The target is a heavy metal resistance protein from Alphaproteobacteria.

Target sequence: MIQSARTYLLVSFLLATLAGTVAAWSTTTYFASRVQEPSLHQMIHRDLRLTSQQSAQVAEIEARYSAQRQRRENEMRAANARLAASIETDRQLSAEVQAAIEDFHLAMGELQMETIRYVFEIRETLTPEQQTRFDATVTAYLTEQEL

Starting minibinder sequence: MSKEERVKSFLIPSLGYVIPEMILKGKSPEDIQEAIDLLERVKSNGLTEEELLEALEINHDIWEKAA

Predicted structure:
């Protein structure tokens, strides 16, 4: 059941980033970076006034996402290393370079899905009042374009 | 999709991911600026194949510095 227009817009925006253009990939990496910002973490733990049970649930979700993100970052780094080694061996945009690019994109896609799940998992621990504040902050982060 | 478009579809998101990570980890301003300069160069149109290959190599160096 869709609870509010703000939630519907957030879900629709996040799902649209899965469409896979340069803009979509850039939006995905920007969102993942913003989700890790200390100010979002402080808002969740300090400003939402979580109960002890909510804090424990959020901490578990954060720990799982941190591990998932580390795995995906390692996969992206490995793909970059393969790509660089291929160019050193054969200076051209070879099939091996293209395969490494595909591996990098797969890891980014997985990170995108894991990031979306992370946001919704945190949201599901919250009361409706807390959700309203959470949604407003996440929406503000997604609409800030300071580049 | 052209070679330039395919490589840009990789480089732009790759730099978009790693630059914020370098900032959060407190990497040197010089290393961060190098990554920003590469991103701006990659956004240009009409890059040659050699320019694309050079950008791919610099991107890898940036990822290694971000570790």
């Amino acid at each position: 059941m869709i609870q509010s227009a703000r939630t519907y817009l957030l879900v629709s925006f996040l799902l649209a980033t899965l469409a896979g253009t340069v803009a979509a990939w850039s939006t995905t990496t920007y969102f993942a970076s913003r989700v890790q910002e200390p100010s979002l973490h402080q808002m969740i733990h300090r400003d939402l006034r979580l109960t002890s049970q909510q804090s424990a649930q959020v901490a578990e979700i954060e720990a799982r996402y941190s591990a998932q993100r580390q795995r995906r970052e390692n996969e992206m780094r490995a793909a970059n290393a393969r790509l660089a080694a291929s160019i050193e061996t054969d200076r051209q945009l070879s099939a091996e370079v293209q395969a490494a690019i595909e591996d990098f994109h797969l890891a980014m896609g997985e990170l995108q899905m894991e990031t979306i799940r992370y946001v919704f998992e945190i949201r599901e621990t919250l009361t409706p009042e807390q959700q309203t504040r959470f949604d407003a902050t996440v929406t503000a982060y997604l609409t800030e374009q300071e580049l | 999709m052209s070679k330039e478009e395919r490589v840009k579809s990789f480089l732009i998101p790759s730099l978009g991911y790693v630059i914020p990570e370098m900032i959060l980890k407190g990497k040197s301003p010089e290393d961060i600026q190098e990554a920003i300069d590469l991103l701006e160069r990659v956004k240009s149109n009409g890059l040659t194949e050699e320019e694309l290959l050079e950008a791919l190599e610099i991107n890898h160096d940036i990822w290694e510095k971000a570790a």

All structures and binding outcomes here are computed rather than measured, and may be mistaken.

The binder's Y17 lies against target T29, R69, E73, M76 and L111 and hydrogen-bonds to R69. Should the swap Y17Q go into the affinity-maturation round?

Prediction: No; it seems to undermine binding severely, and the starting design remains the running best. No reliable bound structure emerges. Glutamine probably cannot cover the surface that the aromatic ring does.

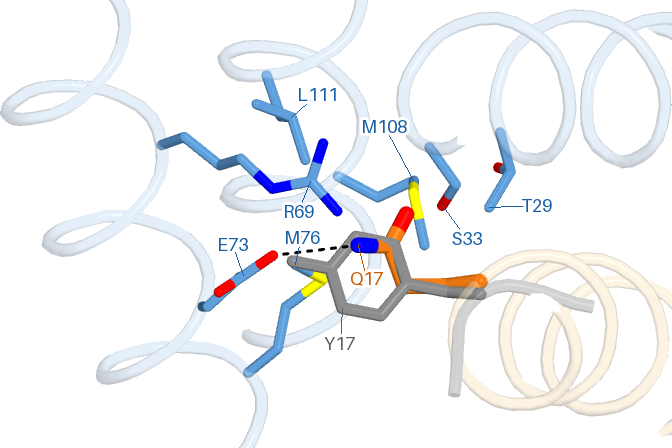
Y17Q near target R69, E73, M76 and L111, with the old side chain gray, the new one orange and target residues blue. Throughout, dashed lines are the polar contacts of just the one model drawn; a bond that most other predictions lack is treated as absent in the text.

The binder's E49, in helix 3, rests on target L93. How should E49A rank against the running best?

Prediction: Below it. A49 has no lasting target contact, and target M108 now meets binder Y17 instead of P13. Alanine is likely too short to reach the leucine.

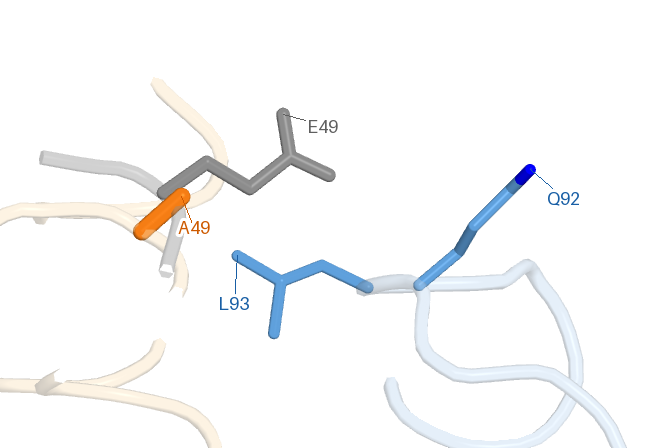
E49A beside target Q92 and L93.

The next step pairs Y17F, at the tyrosine bonded to target R69, with E64K, at a glutamate grazing target R77. Is this variant a weaker or stronger partner?

Prediction: Much weaker, it appears. F17 keeps most of the packing but loses target T29 and the hydrogen bond, while K64 makes no stable contact. The missing hydroxyl may matter, as may a positive charge near arginine; the pair cannot separate these.

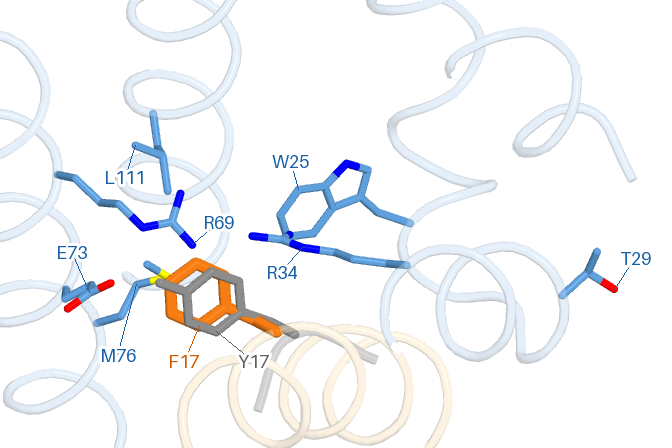
Y17F among target T29, R69, E73, M76 and L111.

The binder's G16, in helix 1, only brushes target T29. Does G16E strengthen or weaken the complex?

Prediction: It strengthens it, and G16E joins the running best. E16 merely skims target F31, but binder I19 and P20 now lean on that ring, and Y17 reaches target M108. Packing against target V22, W25 and T29 is lost. The gain may come from this rearrangement, or from glutamate steadying the helix better than flexible glycine.

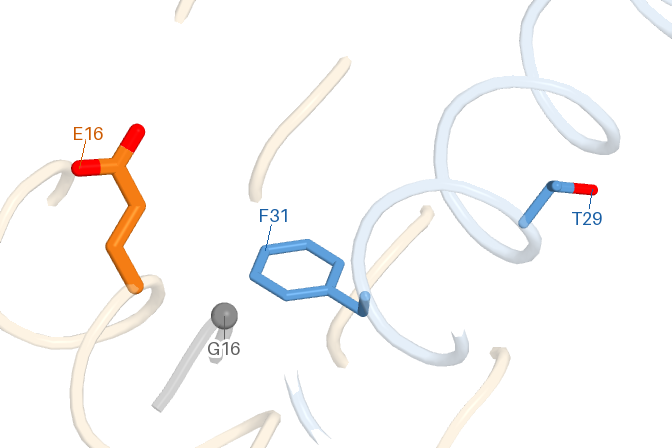
G16E with target T29 and F31.

The binder's R6 lies against target Q98. Is R6Q expected to reduce affinity?

Prediction: No, it leaves it about as is, and the swap is not kept. Q6 still meets target Q98, although binder L39 loses target F31. The positive charge seems dispensable here.

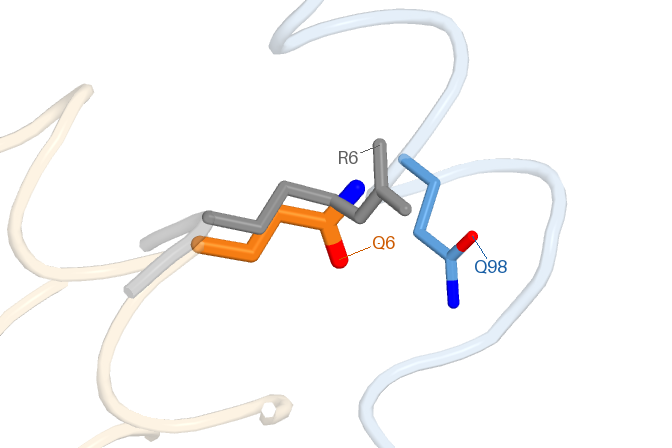
R6Q next to target Q98.

The binder's E57 touches target I87 and forms a salt bridge with R91. What would E57R do to target engagement?

Prediction: Probably weaken it, so E57 stays. R57 finds a salt bridge with target E88, but gives up the I87 contact and sits near the positive R91. The new pairing apparently fails to offset that loss and repulsion.

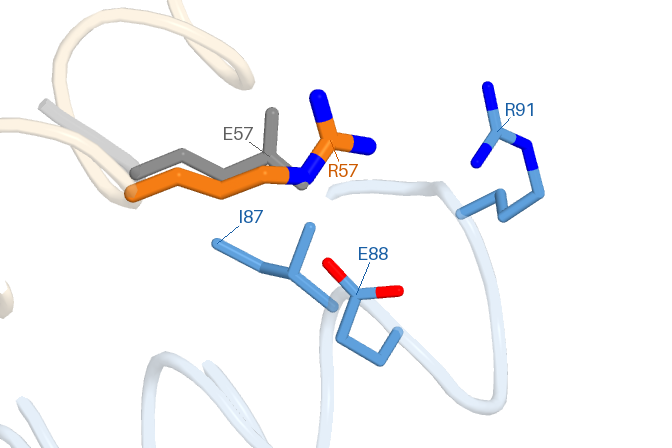
E57R among target I87, E88 and R91.

Binder P20 rests on target F31, and binder E49 on target L93. Should P20V and E49Y go into affinity maturation together?

Prediction: No; the pair seems to undermine binding badly. Y49 keeps target L93 and hydrogen-bonds to its backbone, while V20 shifts to target S33. New contacts form elsewhere with target L93, W25 and S26, but binder I19, I23 and I36 lose target F31, V35 and T27, respectively. That lost packing may outweigh the gains, though neither swap can be blamed alone.

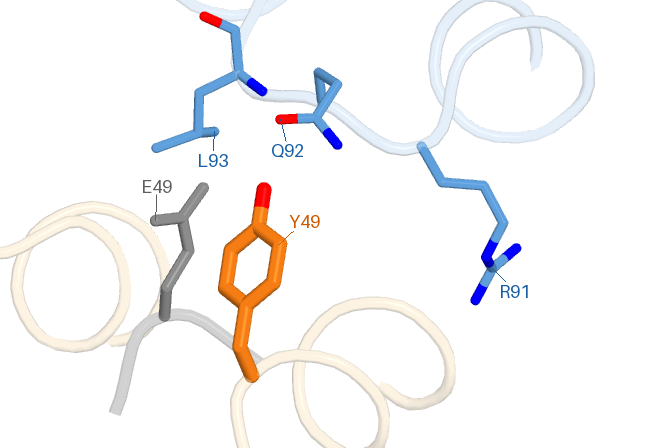
E49Y beside target R91, Q92 and L93.

The binder's E54 only just reaches target R91. Where should E54Q rank against the running best?

Prediction: Level with it, and E54 is retained. Q54 makes the same glancing contact, suggesting that charge matters little at this edge position.

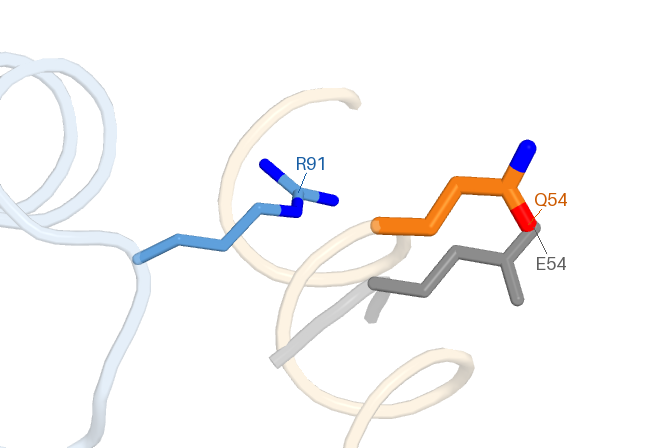
E54Q near target R91.

The binder's P13 sits within helix 1, against target M108. Is the P13D variant a weaker or stronger partner?

Prediction: Stronger, it appears, and it becomes the running best. D13 keeps target M108 and adds a hydrogen bond to H105, while binder R6 stops packing against target Q98. The new bond could help, but so could simply removing proline, which interrupts a helix's backbone hydrogen bonding.

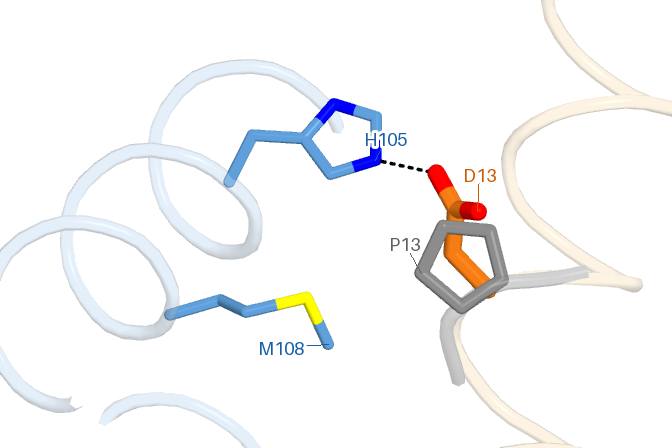
P13D with target H105 and M108.

Binder F10 nestles among target L83, I101 and F104, and E40, in binder helix 2, hydrogen-bonds to target T27. Do F10D and E40H together strengthen or weaken the complex?

Prediction: They weaken it greatly, leaving no trustworthy binding arrangement. Putting a charged aspartate into a hydrophobic pocket is a plausible cause, but E40H may contribute too.

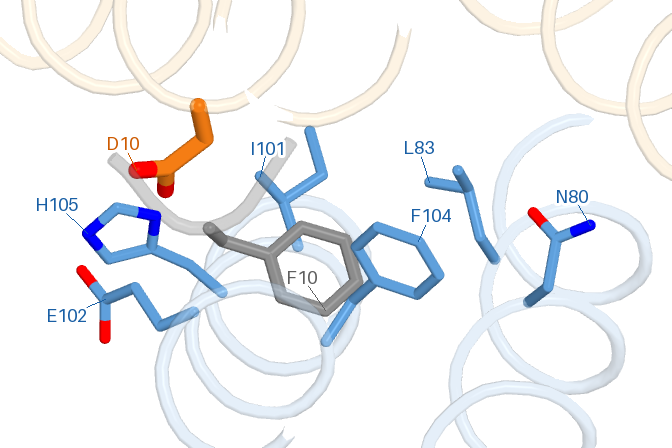
F10D among target L83, I101, F104 and H105.

Binder E50 forms a salt bridge with target R91, and binder L56 touches target I87. Are E50T and L56T together expected to reduce affinity?

Prediction: Yes, they reduce it. T50 loses steady contact, while T56 meets target L83 and I87. Binder K3 and E4 pick up target L93, but binder N59 loses its hydrogen bond to target N80. The smaller, more polar threonine may suit the hydrophobic patch poorly, although the swaps' effects are not separated.

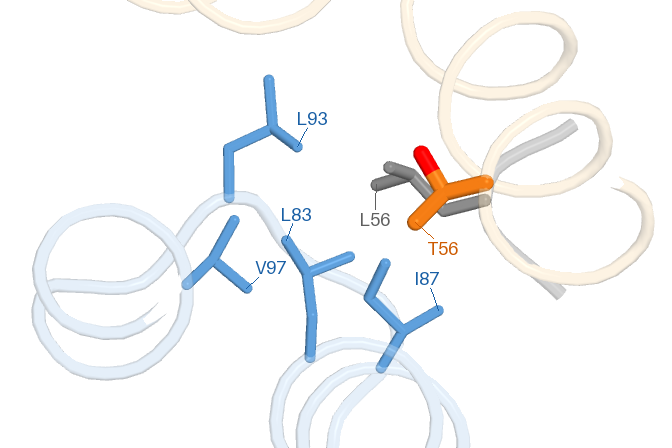
L56T near target L83, I87, L93 and V97.

E50D shortens the binder glutamate that pairs with target R91. What is the consequence for target engagement?

Prediction: Probably no change, and the running best stands. D50 only grazes the arginine, so this salt bridge seems to contribute little.

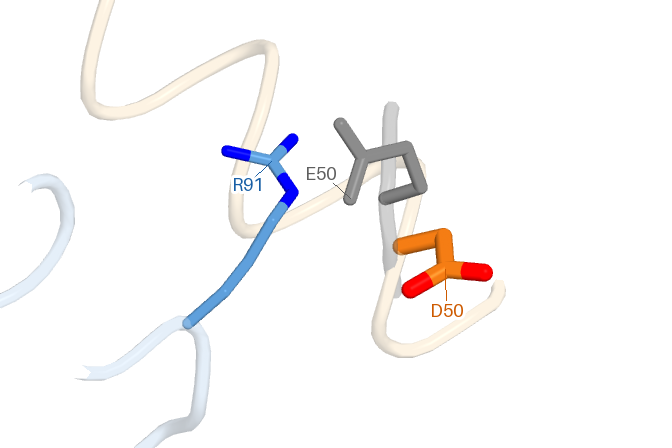
E50D beside target R91.

The binder's E21 sits close to target E73, which is also negative. Should E21D go into the affinity-maturation round?

Prediction: Optional; binding seems unaffected, and the swap is not carried forward. Binder A67 gains contact with target R77, but D21 remains near target E73, so any repulsion probably persists.

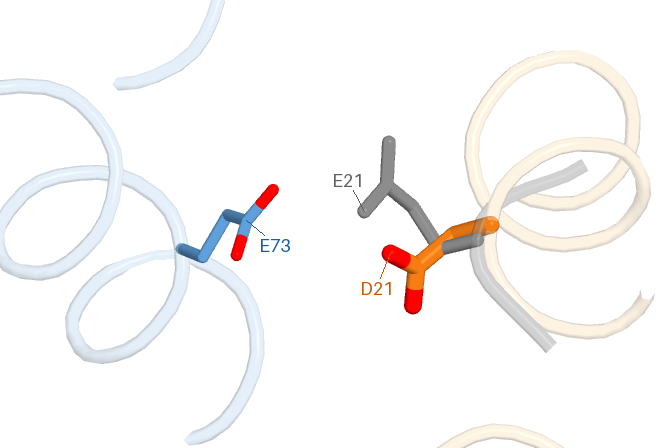
E21D near target E73.

The binder's D13 hydrogen-bonds to target H105 and lies against M108. How should D13T rank against the running best?

Prediction: About level, so D13 stays. T13 keeps target M108 without the H105 bond, and binder K3 gains a hydrogen bond to the backbone of target L93. Since threonine does as well as aspartate, the earlier gain here likely owes more to removing proline than to bonding with histidine.

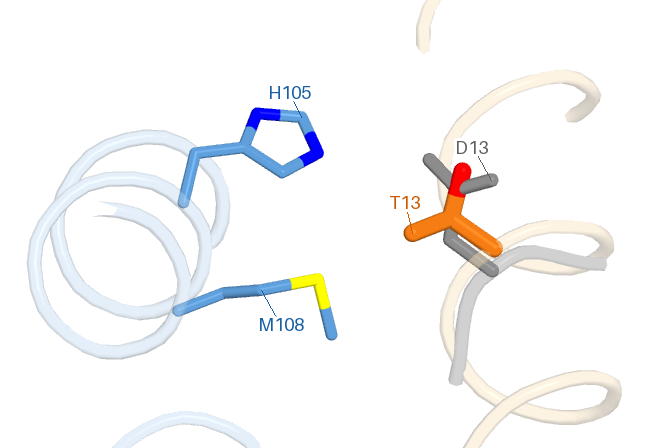
D13T with target H105 and M108.

Binder E4 skims target L93, while binder W63 spreads across target M76, R77, N80 and F104. Is a variant with E4W and W63E a weaker or stronger partner?

Prediction: Far weaker, it appears, with no dependable placement on the target. Glutamate probably cannot replace tryptophan's broad, largely nonpolar face, though the added bulk at binder position 4 may share responsibility.

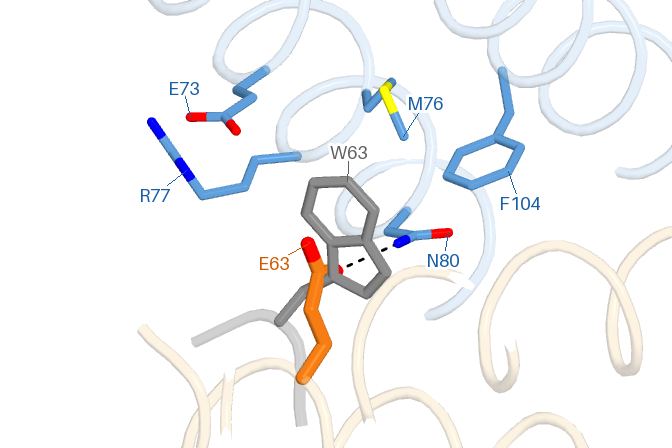
W63E among target E73, M76, R77, N80 and F104.

Binder H60 lies against target N80, A81 and A84, whereas binder A66 has no lasting target contact. Do H60A and A66S together strengthen or weaken the complex?

Prediction: They strengthen it, and both enter the running best. A60 retains target N80, and S66 hydrogen-bonds to target R77. Binder E64 and A67 also settle against that arginine, and binder F10 gains target H105. A smaller residue at 60 may let helix 3 seat more closely while serine secures its end, but neither swap earns the credit alone.

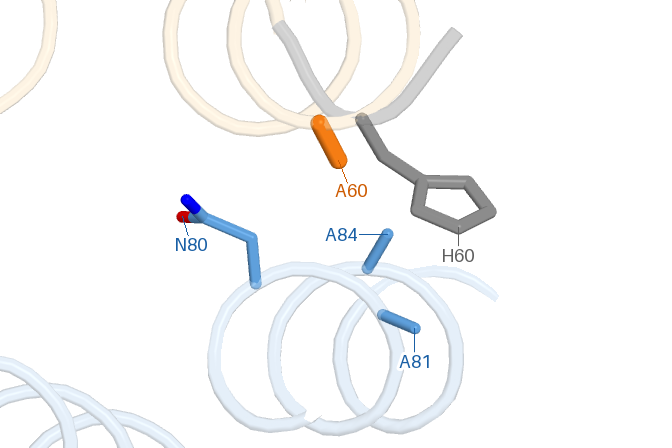
H60A beside target N80, A81 and A84.

E50Q removes the binder's charge from the salt bridge between position 50 and target R91. Is it expected to reduce affinity?

Prediction: No, it leaves it much as is, and E50 remains. Q50 hardly reaches the arginine. As with E50D, the bridge appears expendable, which points toward L56T as the costlier half of the earlier threonine pair.

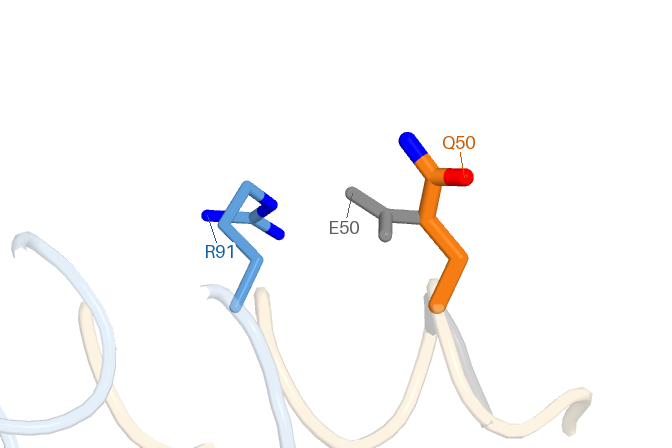
E50Q next to target R91.

The binder's L56 presses against target L83 and I87. What would L56E mean for target engagement?

Prediction: Probably far weaker engagement, and the swap is dropped. The complex can no longer be modelled with confidence. A carboxylate is costly to bury, and both this step and the pair containing L56T suggest a need for a hydrophobic side chain here.

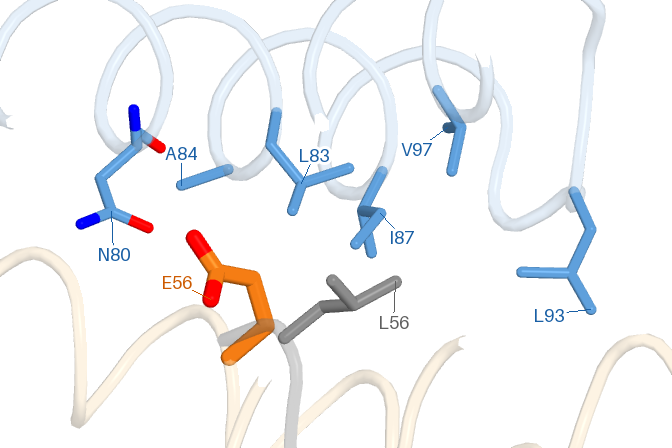
L56E among target L83, A84, I87 and L93.

Which design is best overall?

The one carrying P13D, G16E, H60A and A66S. It is predicted to bind far better than the starting design, with a confidently modelled interface.

Final sequence: MSKEERVKSFLIDSLEYVIPEMILKGKSPEDIQEAIDLLERVKSNGLTEEELLEALEINADIWEKSA

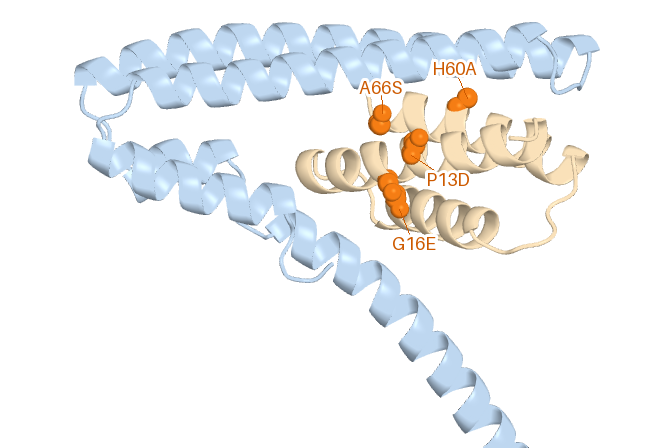
The final complex, with the target pale blue, the binder pale orange and side chains that differ from the start as orange spheres.

What does this target want from a binder?

The predictions favor large aromatic and hydrophobic side chains at the core: binder F10 against target L83, I101 and F104; Y17 against target E73, M76, M108 and L111; L56 against target L83 and I87; and W63 across target M76, R77, N80 and F104. Single swaps support binder Y17 and L56, while the evidence for F10 and W63 comes from pairs. Binder I19, P20 and I23 add a nonpolar surface for target F31 and V35.

Around that core, the predictions favor binder E57 near target R91 and a side chain at 49 long enough to reach target L93. In binder helix 1, they prefer aspartate or threonine to proline at 13, and glutamate to glycine at 16. In helix 3, they prefer a small residue at 60 together with serine at 66. Binder positions 6, 21, 50 and 54 tolerate the mild swaps tried. The changes to avoid, on these predictions, are acidic residues in the hydrophobic core, loss of the tyrosine at 17, and a positive charge at 57 facing target R91.